The nanobody covered a surface of the bacterial protein HicA made mostly of β-strand, where valines lay among glutamates and arginines and the neighbouring loops carried aspartates. Every structure and outcome described here came from a computational prediction of the interface, and none was measured at the bench.

Target sequence: MNNKHRKALATVFTDPVSGTVEWTAIEKLLIAADAEVVEGNGSRVRFVKDDEVETFHRPHPAKEAKRYQVRAARAFLERIGVRP

Starting nanobody: EVQLVESGGGLVQPGGSLTLSCAASGFTISDRAMAWYRQAPGKKRELVAGIAYDGGTRYMDSVKGRFTISRDNAKNSVYLQMNSLRAEDTAVYYCATLNERLISNRFSAAAFDLWGQGTLVTVSS

Co-folded model of the target and the binder:
Amino acid sequence: MNNKHRKALATVFTDPVSGTVEWTAIEKLLIAADAEVVEGNGSRVRFVKDDEVETFHRPHPAKEAKRYQVRAARAFLERIGVRP
Amino acid sequence: EVQLVESGGGLVQPGGSLTLSCAASGFTISDRAMAWYRQAPGKKRELVAGIAYDGGTRYMDSVKGRFTISRDNAKNSVYLQMNSLRAEDTAVYYCATLNERLISNRFSAAAFDLWGQGTLVTVSS
Repeated sequence: MNNKHRKALATVFTDPVSGTVEWTAIEKLLIAADAEVVEGNGSRVRFVKDDEVETFHRPHPAKEAKRYQVRAARAFLERIGVRP
Repeated sequence: EVQLVESGGGLVQPGGSLTLSCAASGFTISDRAMAWYRQAPGKKRELVAGIAYDGGTRYMDSVKGRFTISRDNAKNSVYLQMNSLRAEDTAVYYCATLNERLISNRFSAAAFDLWGQGTLVTVSS
């Protein structure tokens, strides 16, 4: 996990929930946390680690993750034992 | 109807060899990740070997150098060659796949949605 991943992790755990974090930063963070990536149809993507699964739709054309996606990413990271 | 059917299990002495087969029907395996898992009594299911859609392979550390996963697209089958078998390899062996594409090739069990019924391998004197 590099410095960019650590910054994204800190941002995902910031209150109030960030509206400016880019989706690609979240995706790279989840991969750096050893999550398996499963590509679905269209924008659908699943992240899997241990027995935990979280499903997202990549935002488009926007680059920023929606706040509910940031909350979902935070919750997934907590479930797999990853905190800043 | 889509299914995976494992075969080739049996009783073998320590140091012996077996070849497991997994035949797919109702779909083609050529663009899919395929994996072998095993489950011993009272244990959680664990990855043994995986083969990605692009041919890349992954093995658990305890079987590296002893087991080989391979794919035969013409026979729509995946195989597990098991050599130098040990008592600790005793388990039911399952073949698995998923309809979606694994990108990171970690072969996480929760990603897989189609499983065979399993074939028993017993390694005993």

Residues are numbered sequentially along each chain, not by an antibody scheme. The nanobody met HicA through CDR3, where its Arg101 and Ile103 paired backbone to backbone with the target's Glu39 and Val37. The main chain of binder residues 105 to 108 hydrogen bonded to target Glu36, while binder Glu100 formed salt bridges with target Arg44 and Arg46. Each variant was built on and compared with the template, meaning the best design up to that point.

With Ser108→Asn in the binder, the modelled interface improved. Serine had rested against target Val48 and bonded to Glu36 through its backbone. Asparagine kept both contacts, added packing against Glu36 and hydrogen bonded to the backbone of target Asp50. The longer reach of the amide probably explained the gain, and this variant became the template.

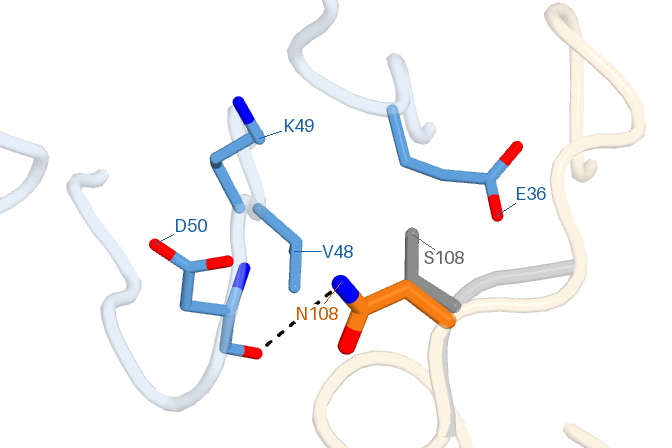
Ser108→Asn near target Glu36, Val48 and Asp50, with the old side chain gray, the new one orange and target residues blue. These views use one predicted model apiece and draw its polar contacts as dashes; the text follows the consensus of the predictions, so the two can differ.

Arg106→Tyr was predicted to impair binding severely. The arginine had lain against target Asp34 and Glu36, forming a salt bridge with Asp34 and a hydrogen bond to its backbone. With tyrosine, the nanobody could not be placed reliably. A neutral ring was presumably a poor substitute for a flexible, positive hydrogen bond donor on this acidic patch.

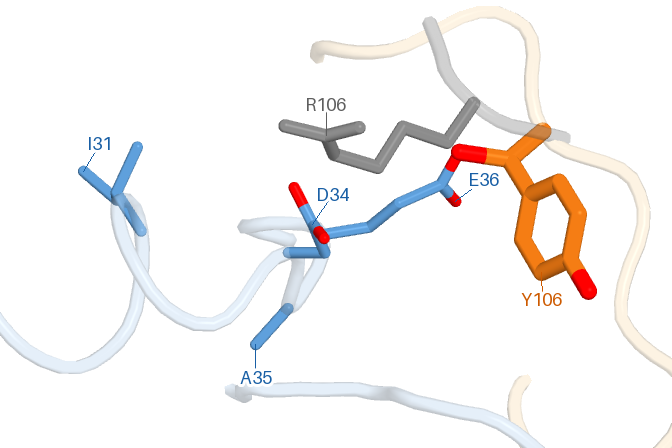
Arg106→Tyr beside target Ile31, Asp34, Ala35 and Glu36.

The modelled interaction got much weaker with Arg101→Ser, and the binding mode became uncertain. This arginine's only steady contact had been the backbone pairing with target Glu39, which serine could in principle also make, so the contacts did not explain the loss.

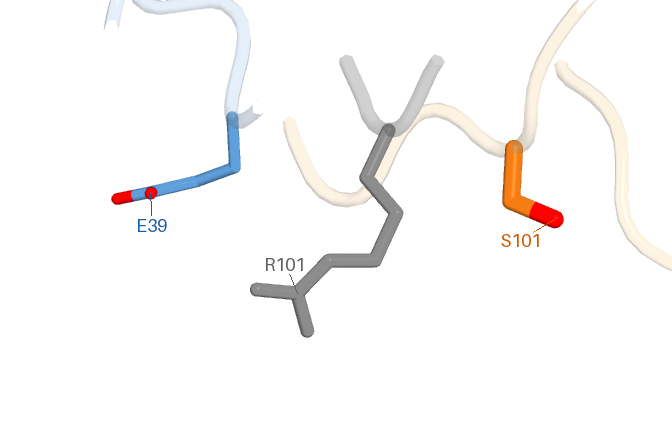
Arg101→Ser laid onto the template's pose, next to target Glu39.

Asn108→Arg underperformed in silico. Asparagine had fitted against target Glu36 and Val48 while reaching the Asp50 backbone, whereas arginine gave no dependable docking. The acidic surroundings might have suited a positive charge, but the side chain may have been too long for the space.

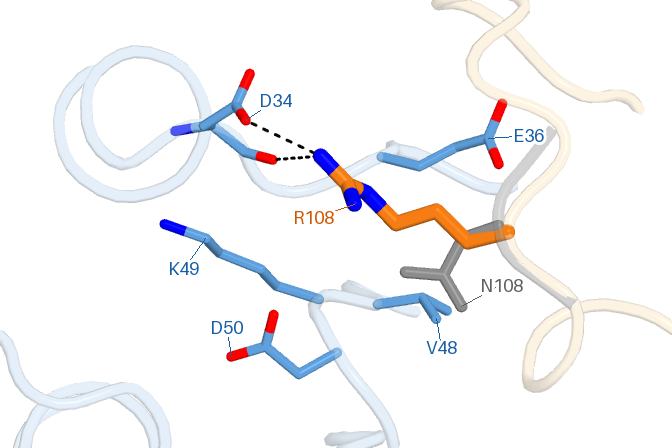
Asn108→Arg among target Asp34, Glu36, Val48, Lys49 and Asp50.

After Leu102→Phe, predicted affinity decreased sharply. Leucine had leaned on target Glu36, and no convincing complex emerged with phenylalanine. Both are hydrophobic, which suggested that the trouble lay in the size or rigidity of the ring.

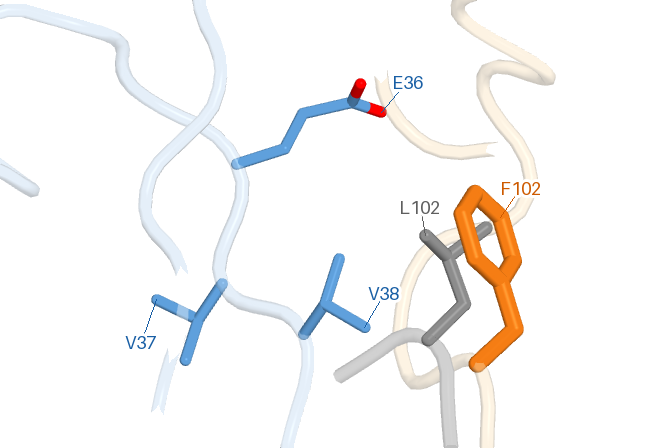
Leu102→Phe alongside target Glu36, Val37 and Val38.

Leu98→Asn made the modelled interface deteriorate badly. The leucine had formed a hydrophobic contact with target Val38, and the variant had no well-defined position on HicA. A valine side chain offers an amide no hydrogen bond partner, a likely reason for the loss.

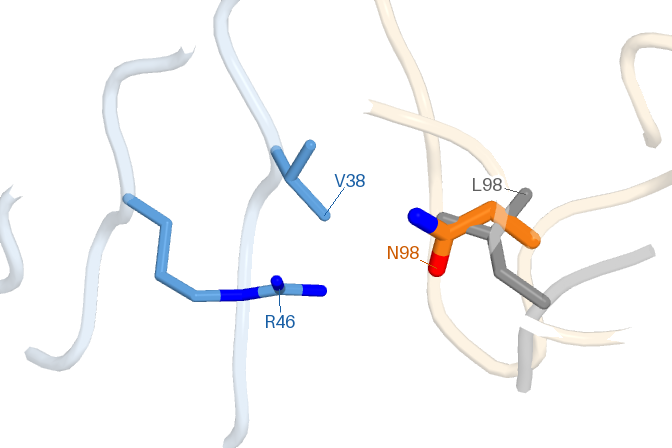
Leu98→Asn near target Val38 and Arg46.

The Arg106→Pro variant underperformed the template by a wide margin in silico, leaving the complex unresolved. Proline could supply neither the salt bridge to target Asp34 nor a backbone NH for Glu36, and its ring may also have distorted the loop.

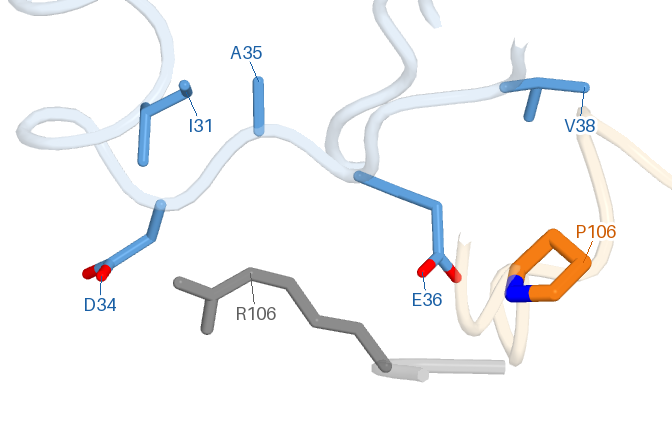
Arg106→Pro superposed on the template's pose, with target Ile31, Asp34, Ala35, Glu36 and Val38.

For Leu102→Arg, the modelled interaction was far weaker. Putting a positive charge where leucine had touched target Glu36 produced no credible arrangement of the two proteins. Taken with the phenylalanine result, this suggested a position suited to a compact aliphatic side chain.

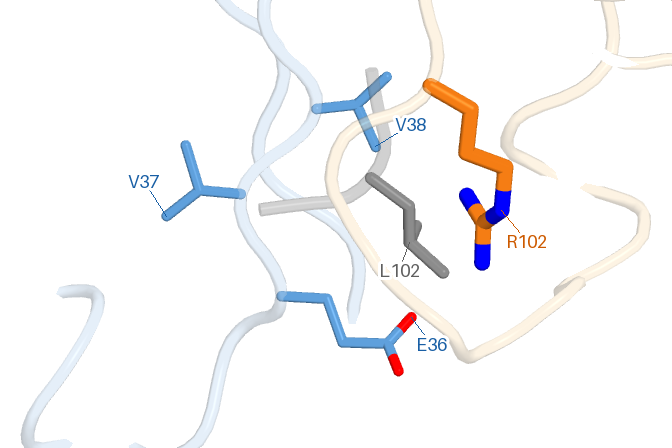
Leu102→Arg beside target Glu36, Val37 and Val38.

Ile103→Leu left predicted affinity essentially unchanged. Leucine reproduced both the backbone pairing with target Val37 and the packing against Val37 and Glu39, as an isomer of similar bulk might. Elsewhere, binder Ala110 lost its contact with target Asp51. The template kept isoleucine.

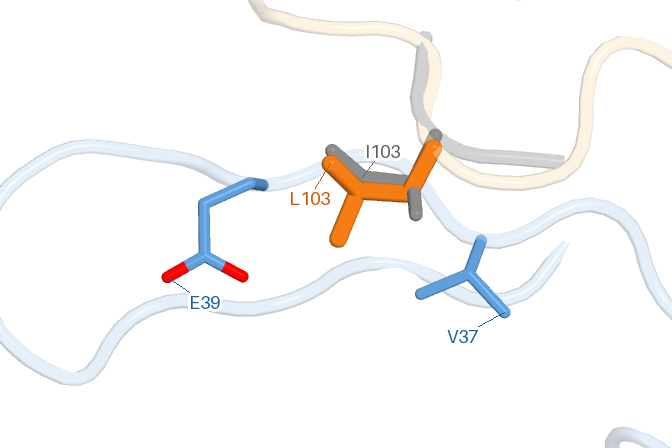
Ile103→Leu with target Val37 and Glu39.

At the same position, Ile103→Tyr greatly decreased predicted affinity. Isoleucine and leucine had both settled against target Val37 and Glu39, but tyrosine yielded no trustworthy placement. Its larger ring probably could not be accommodated with the two backbones still paired.

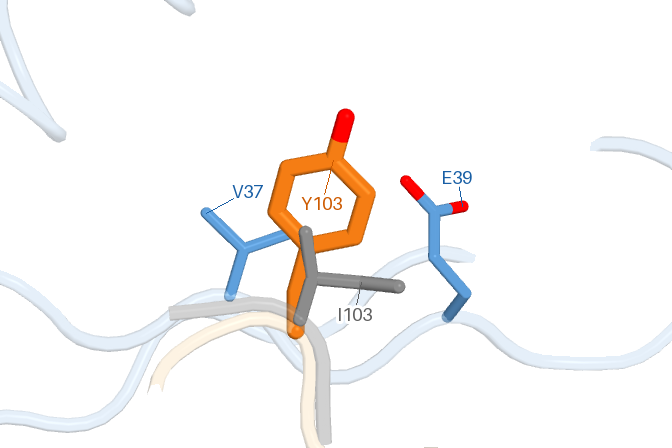
Ile103→Tyr with target Val37 and Glu39.

Glu100→Ala weakened the modelled interaction. Glutamate had lain over target Val38 and Gly40 and paired with Arg44 and Arg46, while alanine only grazed Val38 and Glu39. The rest of the loop adjusted: binder Ser104 gained packing on target Val37 and binder Arg106 bonded to the target's Ile31 backbone, but binder Asn108 and Ala110 let go of target Asp50 and Asp51, respectively. The missing salt bridges were the likeliest cause of the decline.

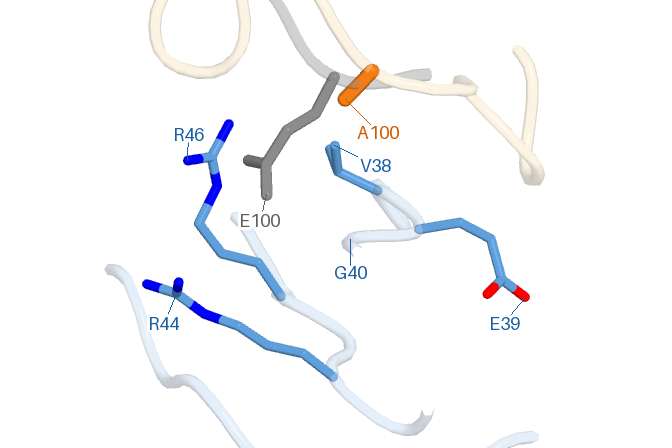
Glu100→Ala facing target Val38, Glu39, Gly40, Arg44 and Arg46.

Asn99→Phe outperformed the template in silico. Neither residue touched HicA consistently, and the only new contact was binder Ser104 packing against target Val37. The ring may have steadied the conformation of CDR3, though the contacts could not establish that. Phe99 was carried forward alongside Asn108.

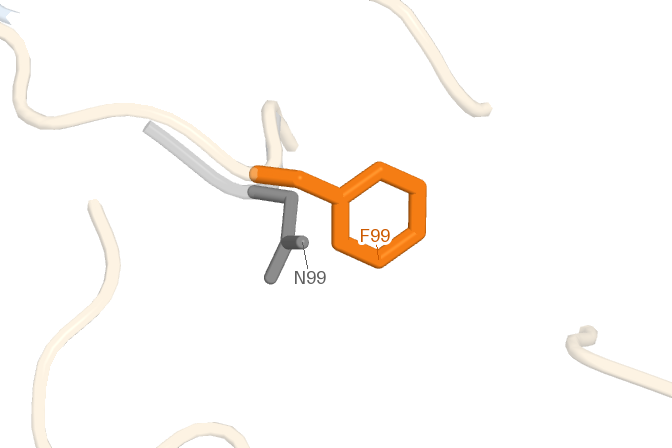
Asn99→Phe, with no target residue close enough to be drawn.

The modelled interface deteriorated with Asn105→Gly. The backbone hydrogen bond to target Glu36 survived, so no lost contact accounted for the result. Glycine may have loosened the stretch of loop that gathered around that glutamate.

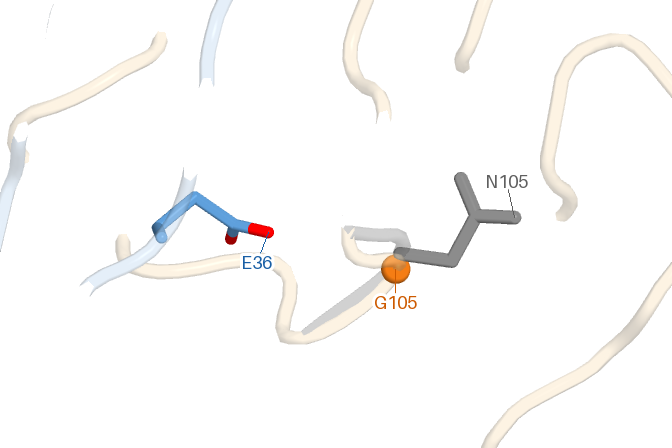
Asn105→Gly next to target Glu36.

Ser104→Thr was predicted to improve binding. Threonine preserved serine's hydrogen bonds to target Glu36 and the Val37 backbone, and it still packed against Val37, though no longer against Glu36. Nearby, binder Arg106 gave up its salt bridge with target Asp34 and gained a hydrogen bond to the Ile31 backbone. The β-branched side chain plausibly held the hydroxyl more firmly in place. Thr104 joined the template.

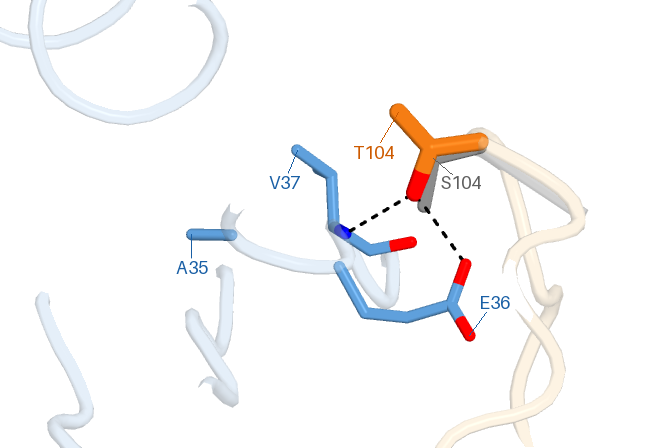
Ser104→Thr beside target Ala35, Glu36 and Val37.

Predicted affinity fell steeply with Arg101→Asn. The template's backbone pairing with target Glu39 gave way to an uncertain complex, as it had with serine. Arginine's length, or its charge near an acidic strand, may have mattered in ways the direct contacts did not reveal.

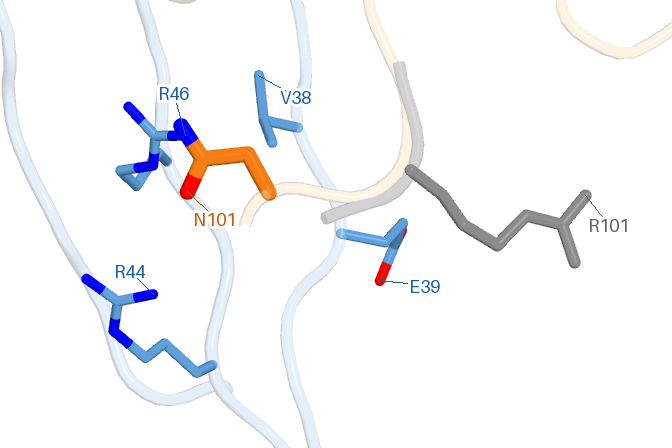
Arg101→Asn overlaid on the template's pose, near target Val38, Glu39, Arg44 and Arg46.

Arg106→Pro, tried on the updated template, again made the modelled interaction much weaker and gave no reliable docking. By now the arginine was bonding to the backbones of target Ile31 and Ala35, without the Asp34 salt bridge. That bridge alone therefore could not explain the cost of proline, and lost hydrogen bond donors, including the backbone NH facing Glu36, seemed a better explanation.

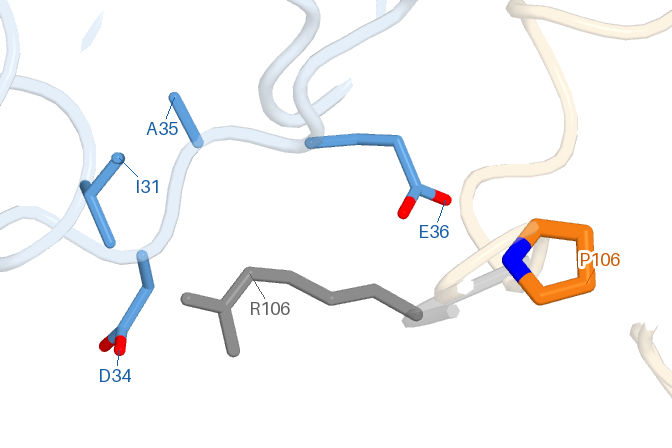
Arg106→Pro placed on the template's pose, beside target Ile31, Asp34, Ala35 and Glu36.

Arg101→Tyr underperformed heavily in silico. Where arginine had paired with the backbone of target Glu39, tyrosine left the binding mode undetermined. A large neutral residue thus fared as poorly as the small ones, consistent with a role for the positive charge, though not proof of one.

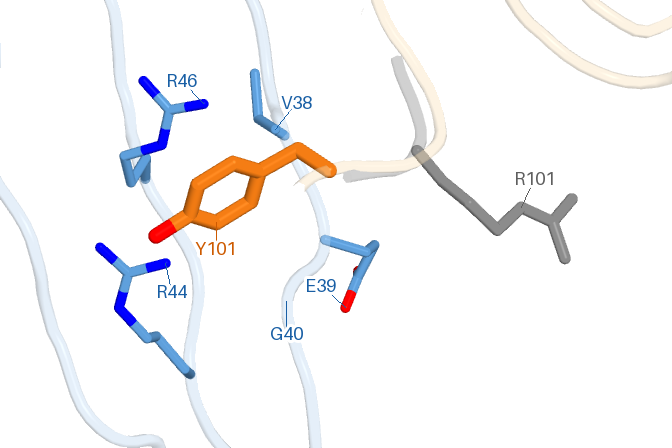
Arg101→Tyr laid onto the template's pose, with target Val38, Glu39, Gly40, Arg44 and Arg46.

The best design overall carried Asn99→Phe/Ser104→Thr/Ser108→Asn and far outperformed the starting nanobody in silico. Its interface was predicted with confidence, and it also included binder Ala111, which touched target Val48 and bonded through its backbone to Arg46.

Final nanobody: EVQLVESGGGLVQPGGSLTLSCAASGFTISDRAMAWYRQAPGKKRELVAGIAYDGGTRYMDSVKGRFTISRDNAKNSVYLQMNSLRAEDTAVYYCATLFERLITNRFNAAAFDLWGQGTLVTVSS

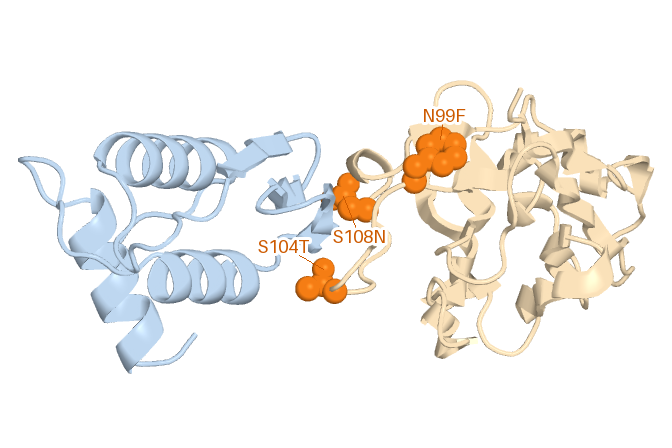
The whole final complex, with HicA pale blue, the nanobody pale orange and the side chains that differ from the start as orange spheres.

The predictions favored a CDR3 that paired its backbone with HicA's Val37 and Glu39 and surrounded Glu36 with hydrogen bonds. On the binder, they preferred aliphatic residues along that strand: leucine at 98 and 102, and isoleucine or leucine at 103. The favored polar contacts came from glutamate at 100 facing the target's arginines, threonine at 104 bonding to Glu36 and Val37, arginine at 106 reaching the target backbone around Asp34, and asparagine at 108 reaching that of Asp50. Phenylalanine at 99, arginine at 101 and asparagine at 105 were also preferred, although their side chains had no evident partner on HicA. The changes to avoid, by these predictions, were aromatic rings at 101, 102, 103 or 106, small polar residues at 98 or 101, removal of the acid at 100, glycine at 105, proline at 106, and arginine at 102 or 108, however acidic the neighbouring surface looked.